Changing a minibinder against a bacterial DUF2190 family protein

The target was a bacterial DUF2190 family protein: MTALTESRYTRHREGTVTAHKVKGSTQIFKGGIVCADSTGHAVPGSDTAGQTFIGVAIEDADNSSGSDGDVNVRVMARGVFSFAKGGSITQADLGQPLYIVDDQTVAVVSTVTNDIQAGRLEGFDGTDVWLRIDLH

The starting binder was: SNVANLSLAQRRRMKQILNELHAPGSARGYEEELRELWEVFGGGMSEEEFIRRLKSMSRQELRQLLKAYLRELDAVDEALQ

Structure prediction before any mutation:
Amino acid sequence: MTALTESRYTRHREGTVTAHKVKGSTQIFKGGIVCADSTGHAVPGSDTAGQTFIGVAIEDADNSSGSDGDVNVRVMARGVFSFAKGGSITQADLGQPLYIVDDQTVAVVSTVTNDIQAGRLEGFDGTDVWLRIDLH
Amino acid sequence: SNVANLSLAQRRRMKQILNELHAPGSARGYEEELRELWEVFGGGMSEEEFIRRLKSMSRQELRQLLKAYLRELDAVDEALQ
């Protein structure tokens, strides 16, 4: 272990899009909220204990006939995405955290049970909301 | 404490405090925020007693209390939208 004494080439890749192994018997749809379940496999997001938000699917990933990890899904971990409101979300909530209800629905913390944060309220899109995601 | 009398700015400030307290992390440096919370939700309890009660709660108990306070504010905001 030593500190650098010269420049290095550091290998890098795009960090906004990440790939994750999909849970067996599971289908993920493009545009949906994606979580890792308690075993670390990608599933459609829901208000389910043990899930961790990992991004928004940028592609379909159909593992409905496979085992754990037979299919990958790429997710966007940063951006502003439009989702349905779970219950009331108003101007008073602007800038506050939003939480997962299901793979197309977010809500303020008082509406959910398992407090799985997906991002923050960025604005309103008609009857939907703009969710700002910044998992980096 | 009656949240219906709070302005939009005051309700937004309360929601900011409640969401910060709900988030994982240290409560160090929240003394002013806890006093602001007491002014709205203290319900006749002294500030010292209110803060002592909050600090004695388990994390789960505190989380549920914070959600209850947020639900009171949400009801006002929904009625006014």
């Amino acid at each position: 272990m030593t500190a650098l004494t010269e420049s290095r080439y550091t290998r890098h890749r795009e960090g906004t899009v990440t790939a994750h192994k999909v849970k067996g018997s599971t289908q993920i749809f493009k545009g949906g909220i994606v979580c890792a379940d308690s075993t670390g496999h990608a599933v459609p997001g829901s208000d389910t204990a043990g899930q961790t938000f990992i991004g928004v699917a940028i592609e379909d990933a159909d593992n409905s006939s496979g085992s754990d990890g037979d299919v990958n899904v790429r997710v966007m971990a940063r951006g502003v995405f439009s989702f349905a409101k779970g219950g009331s979300i108003t101007q008073a909530d602007l800038g506050q955290p939003l939480y997962i209800v299901d793979d197309q629905t977010v809500a303020v913390v008082s509406t959910v049970t398992n407090d799985i944060q997906a991002g923050r309220l960025e604005g309103f899109d008609g009857t939907d909301v703009w969710l700002r995601i910044d998992l980096h | 404490s009656n949240v219906a009398n709070l302005s939009l700015a005051q309700r937004r400030r309360m929601k900011q405090i409640l969401n910060e307290l709900h988030a994982p992390g240290s409560a160090r440096g929240y003394e002013e925020e806890l006093r602001e919370l007491w002014e709205v939700f203290g319900g006749g309890m002294s500030e010292e007693e209110f803060i002592r009660r909050l600090k004695s709660m388990s994390r789960q108990e505190l989380r549920q209390l914070l959600k209850a306070y947020l639900r009171e504010l949400d009801a006002v905001d929904e009625a006014l939208q």

All structures and binding outcomes here were computed predictions, and none was measured in an experiment.

1. The starting binder served as the first template, and the first design changed it by Q16->N + K67->T + D77->S. Predicted affinity was far lower, and no reliable complex emerged. Binder K67 had formed a salt bridge with target D115 and a hydrogen bond to the target backbone at V112. Threonine, short and uncharged, probably could do neither, although the other changes may have shared the blame.

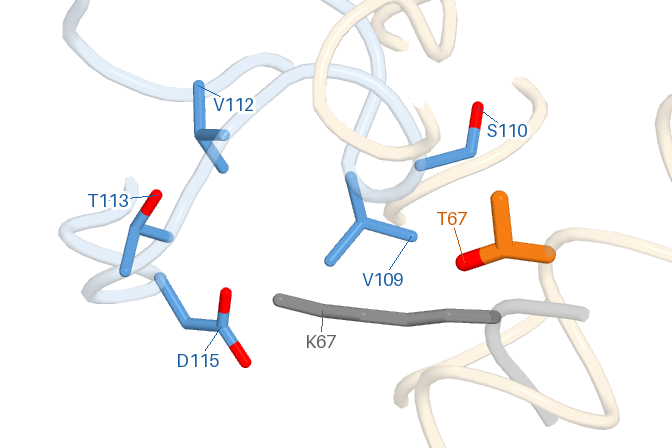
K67->T, laid onto the template's pose near target V109, V112 and D115, with the old side chain gray, the new one orange and target residues blue. Throughout, dashed lines are the polar contacts of just the one model drawn; the description keeps to bonds found in a majority of the models.

2. The next design carried R63->K + L70->Y + D74->L. Its predicted affinity was higher, and it became the template. Where L70 had only grazed the target, Y70 lay against target V108, V109 and S110 and hydrogen-bonded to target D93. L74 removed a negative charge from beside that same aspartate, and K63 made a salt bridge with target D115. Each change plausibly suited this acidic surface, but their contributions could not be separated here.

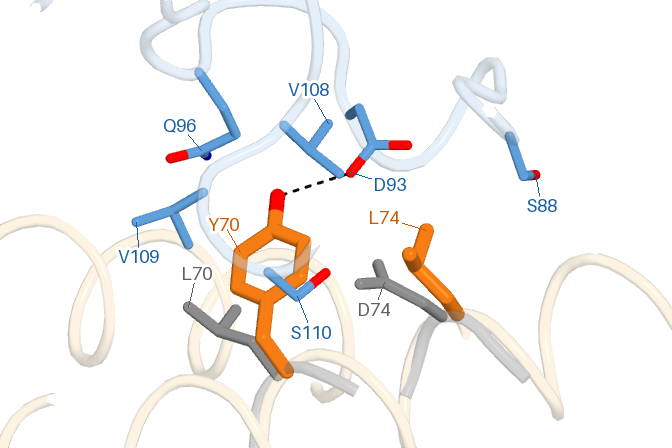
L70->Y + D74->L, with target S88, D93, V108, V109 and S110.

3. With K15->I + Q16->I + R71->Y + L74->R, predicted affinity was much lower, and the binder could not be placed with confidence. In the template, K15 had paired with target D93, and R71 had hydrogen-bonded to the backbone of target S110. Isoleucine could not supply that salt bridge, and a new positive charge at binder position 74 evidently did not rescue the combination.

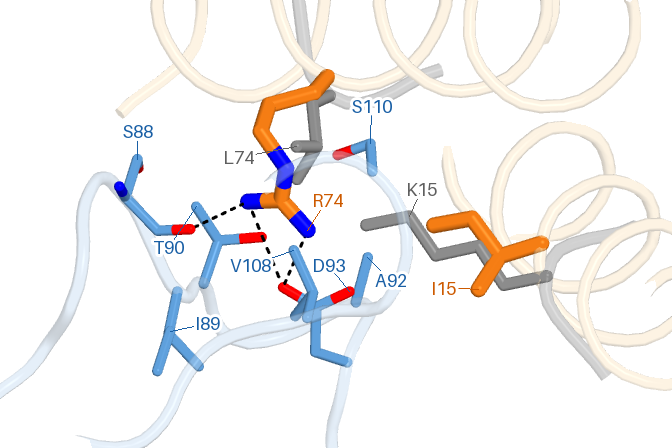
L74->R + K15->I, with target S88, A92, D93 and V108.

4. K15->Q + Q16->W + Q81->S gave far lower predicted affinity and no dependable binding mode. Glutamine lacked the charge that binder K15 had offered target D93, while serine shortened a side chain that had rested on target T90. Either loss, or the bulky tryptophan near target Q96, might have been responsible.

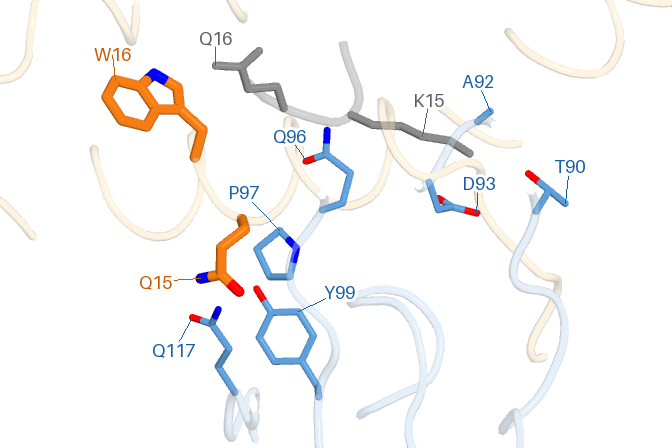
K15->Q + Q16->W, laid onto the template's pose near target D93, Q96 and P97.

5. The single change M14->R left predicted affinity far lower, with the binder's placement uncertain. Binder M14 had made no consistent contact with the target, so the contacts did not explain this result.

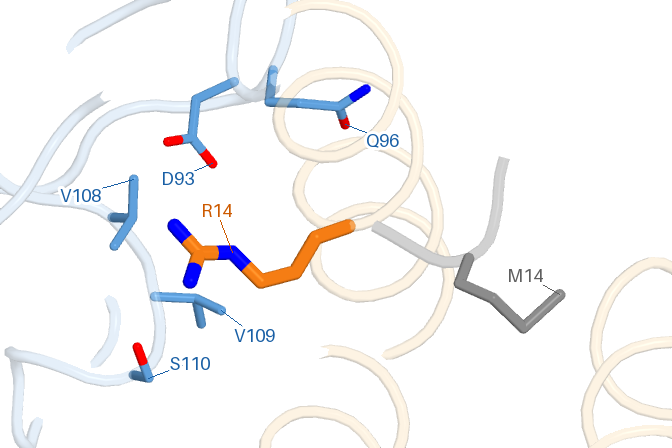
M14->R, laid onto the template's pose, with target D93, Q96 and V109.

6. For N19->S + K67->R + L74->E + E78->H, predicted affinity came out much lower. Yet there were new hydrogen bonds, including one from binder R67 to the backbone of target T113. Against these, binder S19 lost the asparagine's bond to target Y99, and E74 put a negative charge back beside target D93. That repulsion may have helped to outweigh the added bonds.

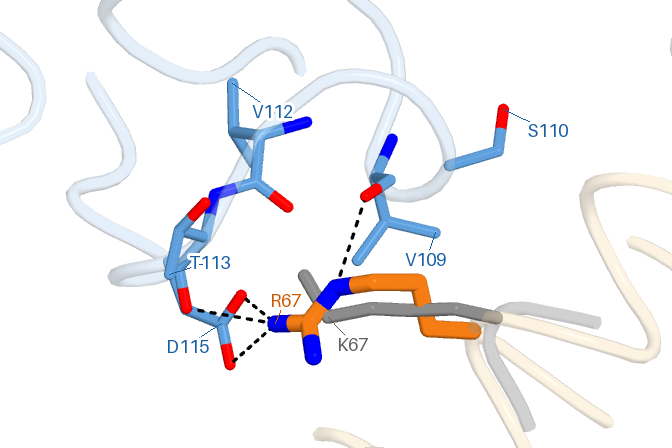
K67->R, with target V109, V112, T113 and D115.

7. L8->Q + K15->G + R71->K came next. Predicted affinity was far lower, and no convincing complex formed. Binder L8 and K15 had both leaned on target A92, and glycine also removed the salt bridge to target D93. Since glycine tends to destabilize helices, the binder's first helix may have suffered too.

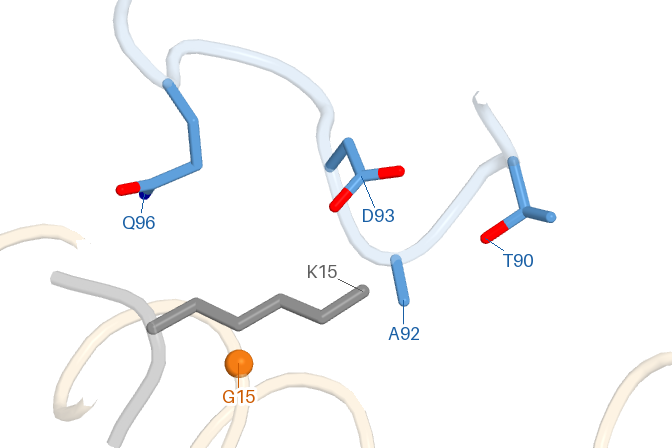
K15->G, with target T90, A92, D93 and Q96.

8. P24->S, on its own, gave higher predicted affinity, and this design became the template. Neither residue held a steady contact with the target, and two hydrogen bonds elsewhere in the interface disappeared, so the contacts offered no explanation. Replacing proline may have eased strain in the binder's first helix.

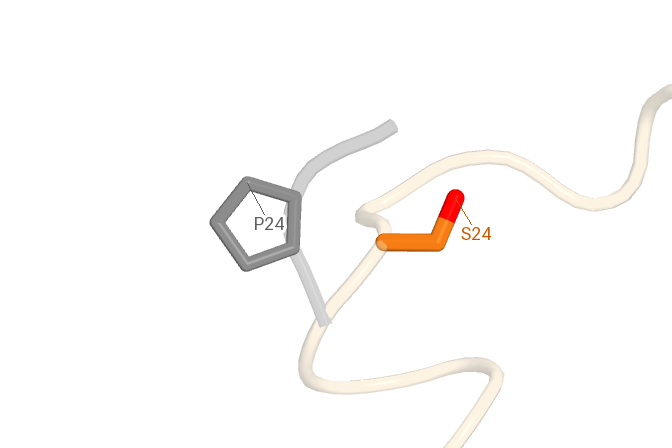
P24->S, with the old binder laid onto the new pose and no target residue close enough to draw.

9. The following design combined M14->R + L18->I + W38->H + E39->Q. Predicted affinity was higher, and all four changes passed into the template. None touched the target consistently, so the effect was presumably indirect. Among several shifts, binder K67 gained contact with target V109 and a bond to the target backbone at T113, while binder K15 lost some packing. M14->R had been harmful alone, which suggested that its effect depended on the surrounding sequence.

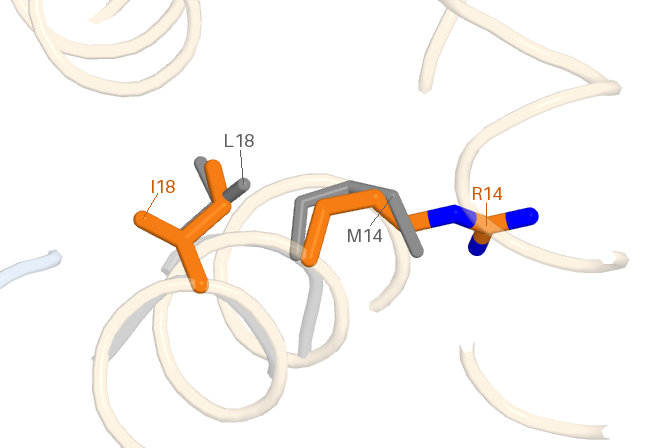
M14->R + L18->I, with no target residue close enough to draw.

10. After L8->F + K15->F + Y70->F, predicted affinity was much lower. All three rings found target surface to lie against, and F70 kept the tyrosine's contacts with target V108, V109 and S110. Target D93, however, lost both its salt bridge from binder K15 and its hydrogen bond from binder Y70. Nonpolar packing seemed a poor exchange for those two polar partners.

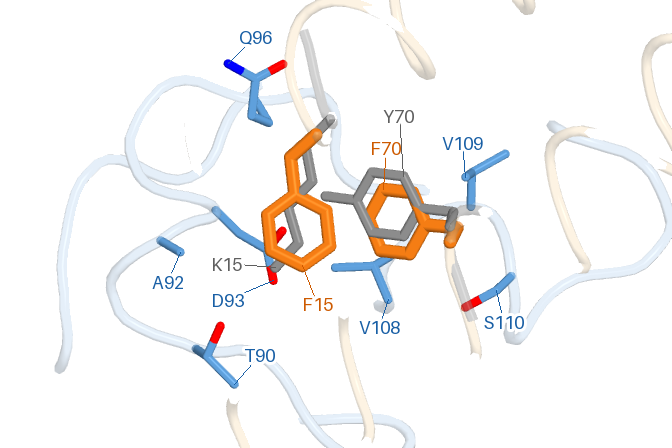
Y70->F + K15->F, with target A92, D93, V108, V109 and S110.

11. The design with R12->E + K63->R + R71->K had far lower predicted affinity and no well-defined position on the target. Binder R12 had hydrogen-bonded to the backbone of target A92 and L94. Glutamate could not donate such bonds, making this charge reversal a likelier cause than the two conservative swaps, though it was not tested alone.

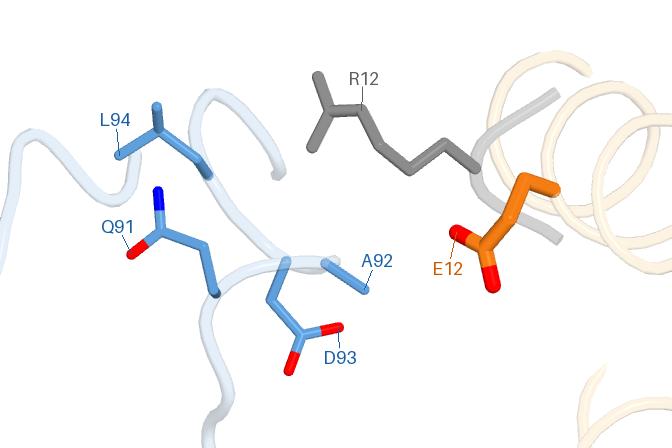
R12->E, with target Q91, A92, D93 and L94.

12. K15->R + K67->R + Y70->N + L74->A sent predicted affinity much lower and left the complex unresolved. Both positive charges survived, albeit in a different shape. Asparagine and alanine, though, were much smaller than binder Y70 and L74, which together had covered target S88, V108, V109 and S110. Lost packing was therefore one plausible cause.

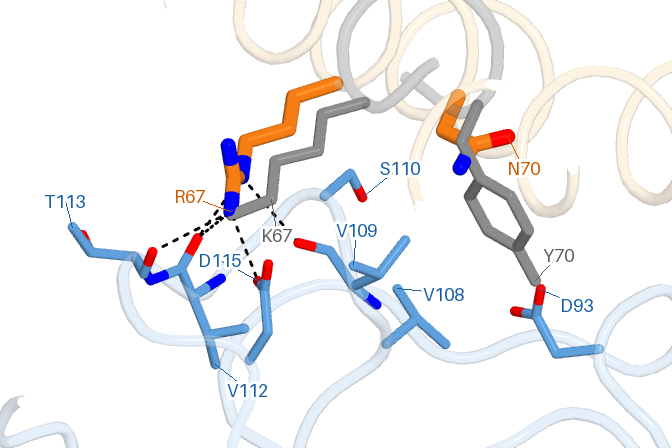
K67->R + Y70->N, with target D93, V109, S110 and D115.

13. With K63->S alone, predicted affinity was essentially unchanged, and the template kept its lysine. Both side chains merely brushed target D115. The salt bridge seen in design 2 was already absent from this template, so there was apparently little to lose.

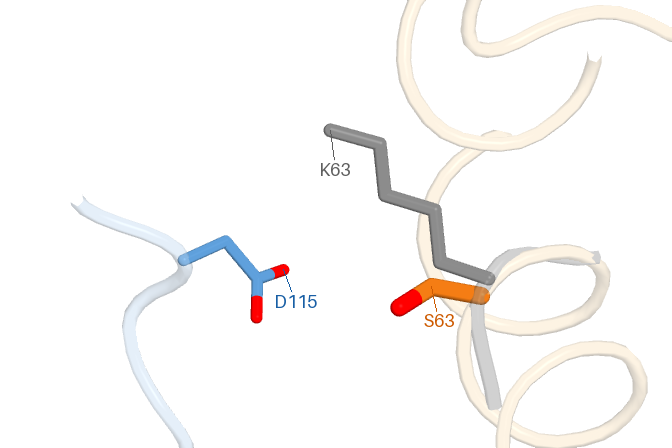
K63->S, with target D115.

14. Another single change, Y70->I, made predicted affinity far lower. Isoleucine still touched target V109 and S110 but lost the contact with target V108 and the hydrogen bond to target D93, and contacts elsewhere rearranged. This isolated the value of the tyrosine, which probably lay in combining a broad ring with a hydroxyl able to reach the aspartate.

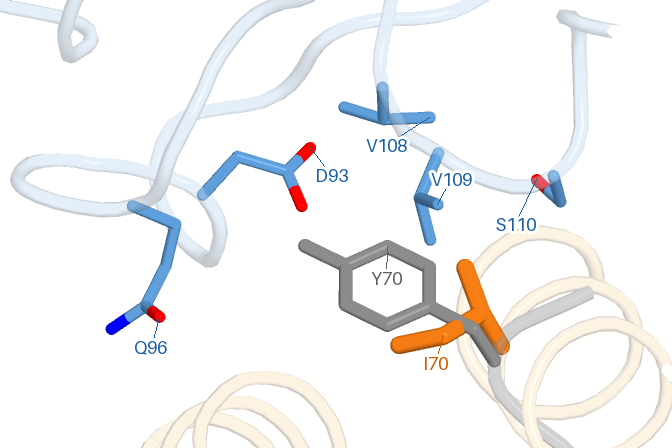
Y70->I, with target D93, V108, V109 and S110.

15. R12->K + R71->K + L74->W + Q81->T resulted in lower predicted affinity. Neither lysine kept the hydrogen bonds that the arginines had made to the target backbone at A92, L94 and S110, perhaps because lysine is shorter and has fewer donor groups. Binder W74 gained a bond to the backbone of target S88 but no longer rested on target V108.

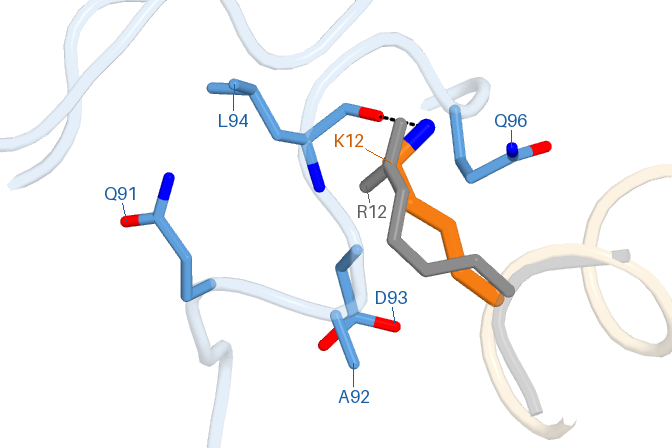
R12->K, with target Q91, A92, L94 and Q96.

16. When the template received L8->F + R12->E + E78->D, predicted affinity was much lower. Binder F8 added contact with target Q91, and binder D78 hydrogen-bonded to target S88. E12, however, only skimmed target A92 and L94, whose backbone the arginine had held. As in design 11, losing binder R12 was the leading suspect.

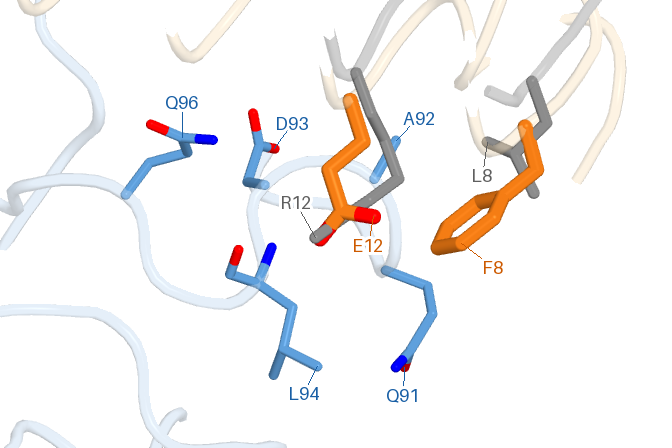
R12->E + L8->F, with target Q91, A92, D93 and L94.

17. N19->V + L74->I + D77->E yielded lower predicted affinity. Binder V19 stayed against target P97 but could not hydrogen-bond to target Q96, and I74 made only glancing contacts. Binder E77 gave up the aspartate's packing against target T90 and A92 and brought its negative charge close to target D93. Any of these could have contributed.

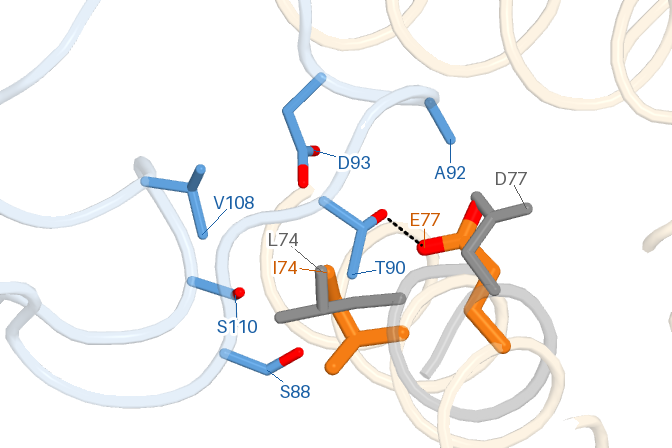
L74->I + D77->E, with target S88, T90, A92, D93 and V108.

The best design overall was design 9, which carried M14->R + L18->I + P24->S + W38->H + E39->Q + R63->K + L70->Y + D74->L. Its predicted affinity was far higher than the starting binder's, and its interface was modelled with confidence.

Its sequence was: SNVANLSLAQRRRRKQIINELHASGSARGYEEELRELHQVFGGGMSEEEFIRRLKSMSRQELKQLLKAYYRELLAVDEALQ

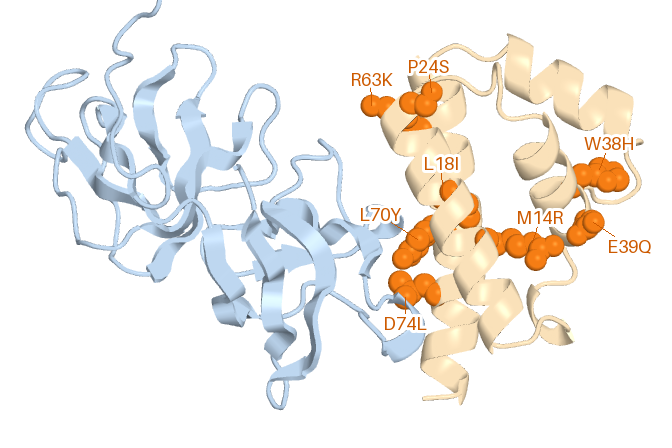
The whole final complex, with the target pale blue, the binder pale orange and side chains that differ from the start as orange spheres.

The predictions favored a binder that met this target with its first and fourth helices and gave target D93 two partners: a lysine at binder position 15 and a tyrosine at 70, whose ring also covered target V108 to S110. Of these two, only the tyrosine was tested by a single change. Grouped changes pointed to arginines at binder positions 12 and 71 for bonding to the target backbone, a lysine at 67 for target D115, an asparagine at 19 for target Q96, and an uncharged leucine at 74. Binder L8, D77, E78 and Q81 lined the target's S88 to A92 stretch, while binder H22, never varied, bonded to target D115. Away from the interface, serine was preferred to proline at binder position 24.

The predictions disfavored designs that brought acidic side chains close to target D93, removed its polar partners, or replaced binder R12, even when new contacts appeared elsewhere.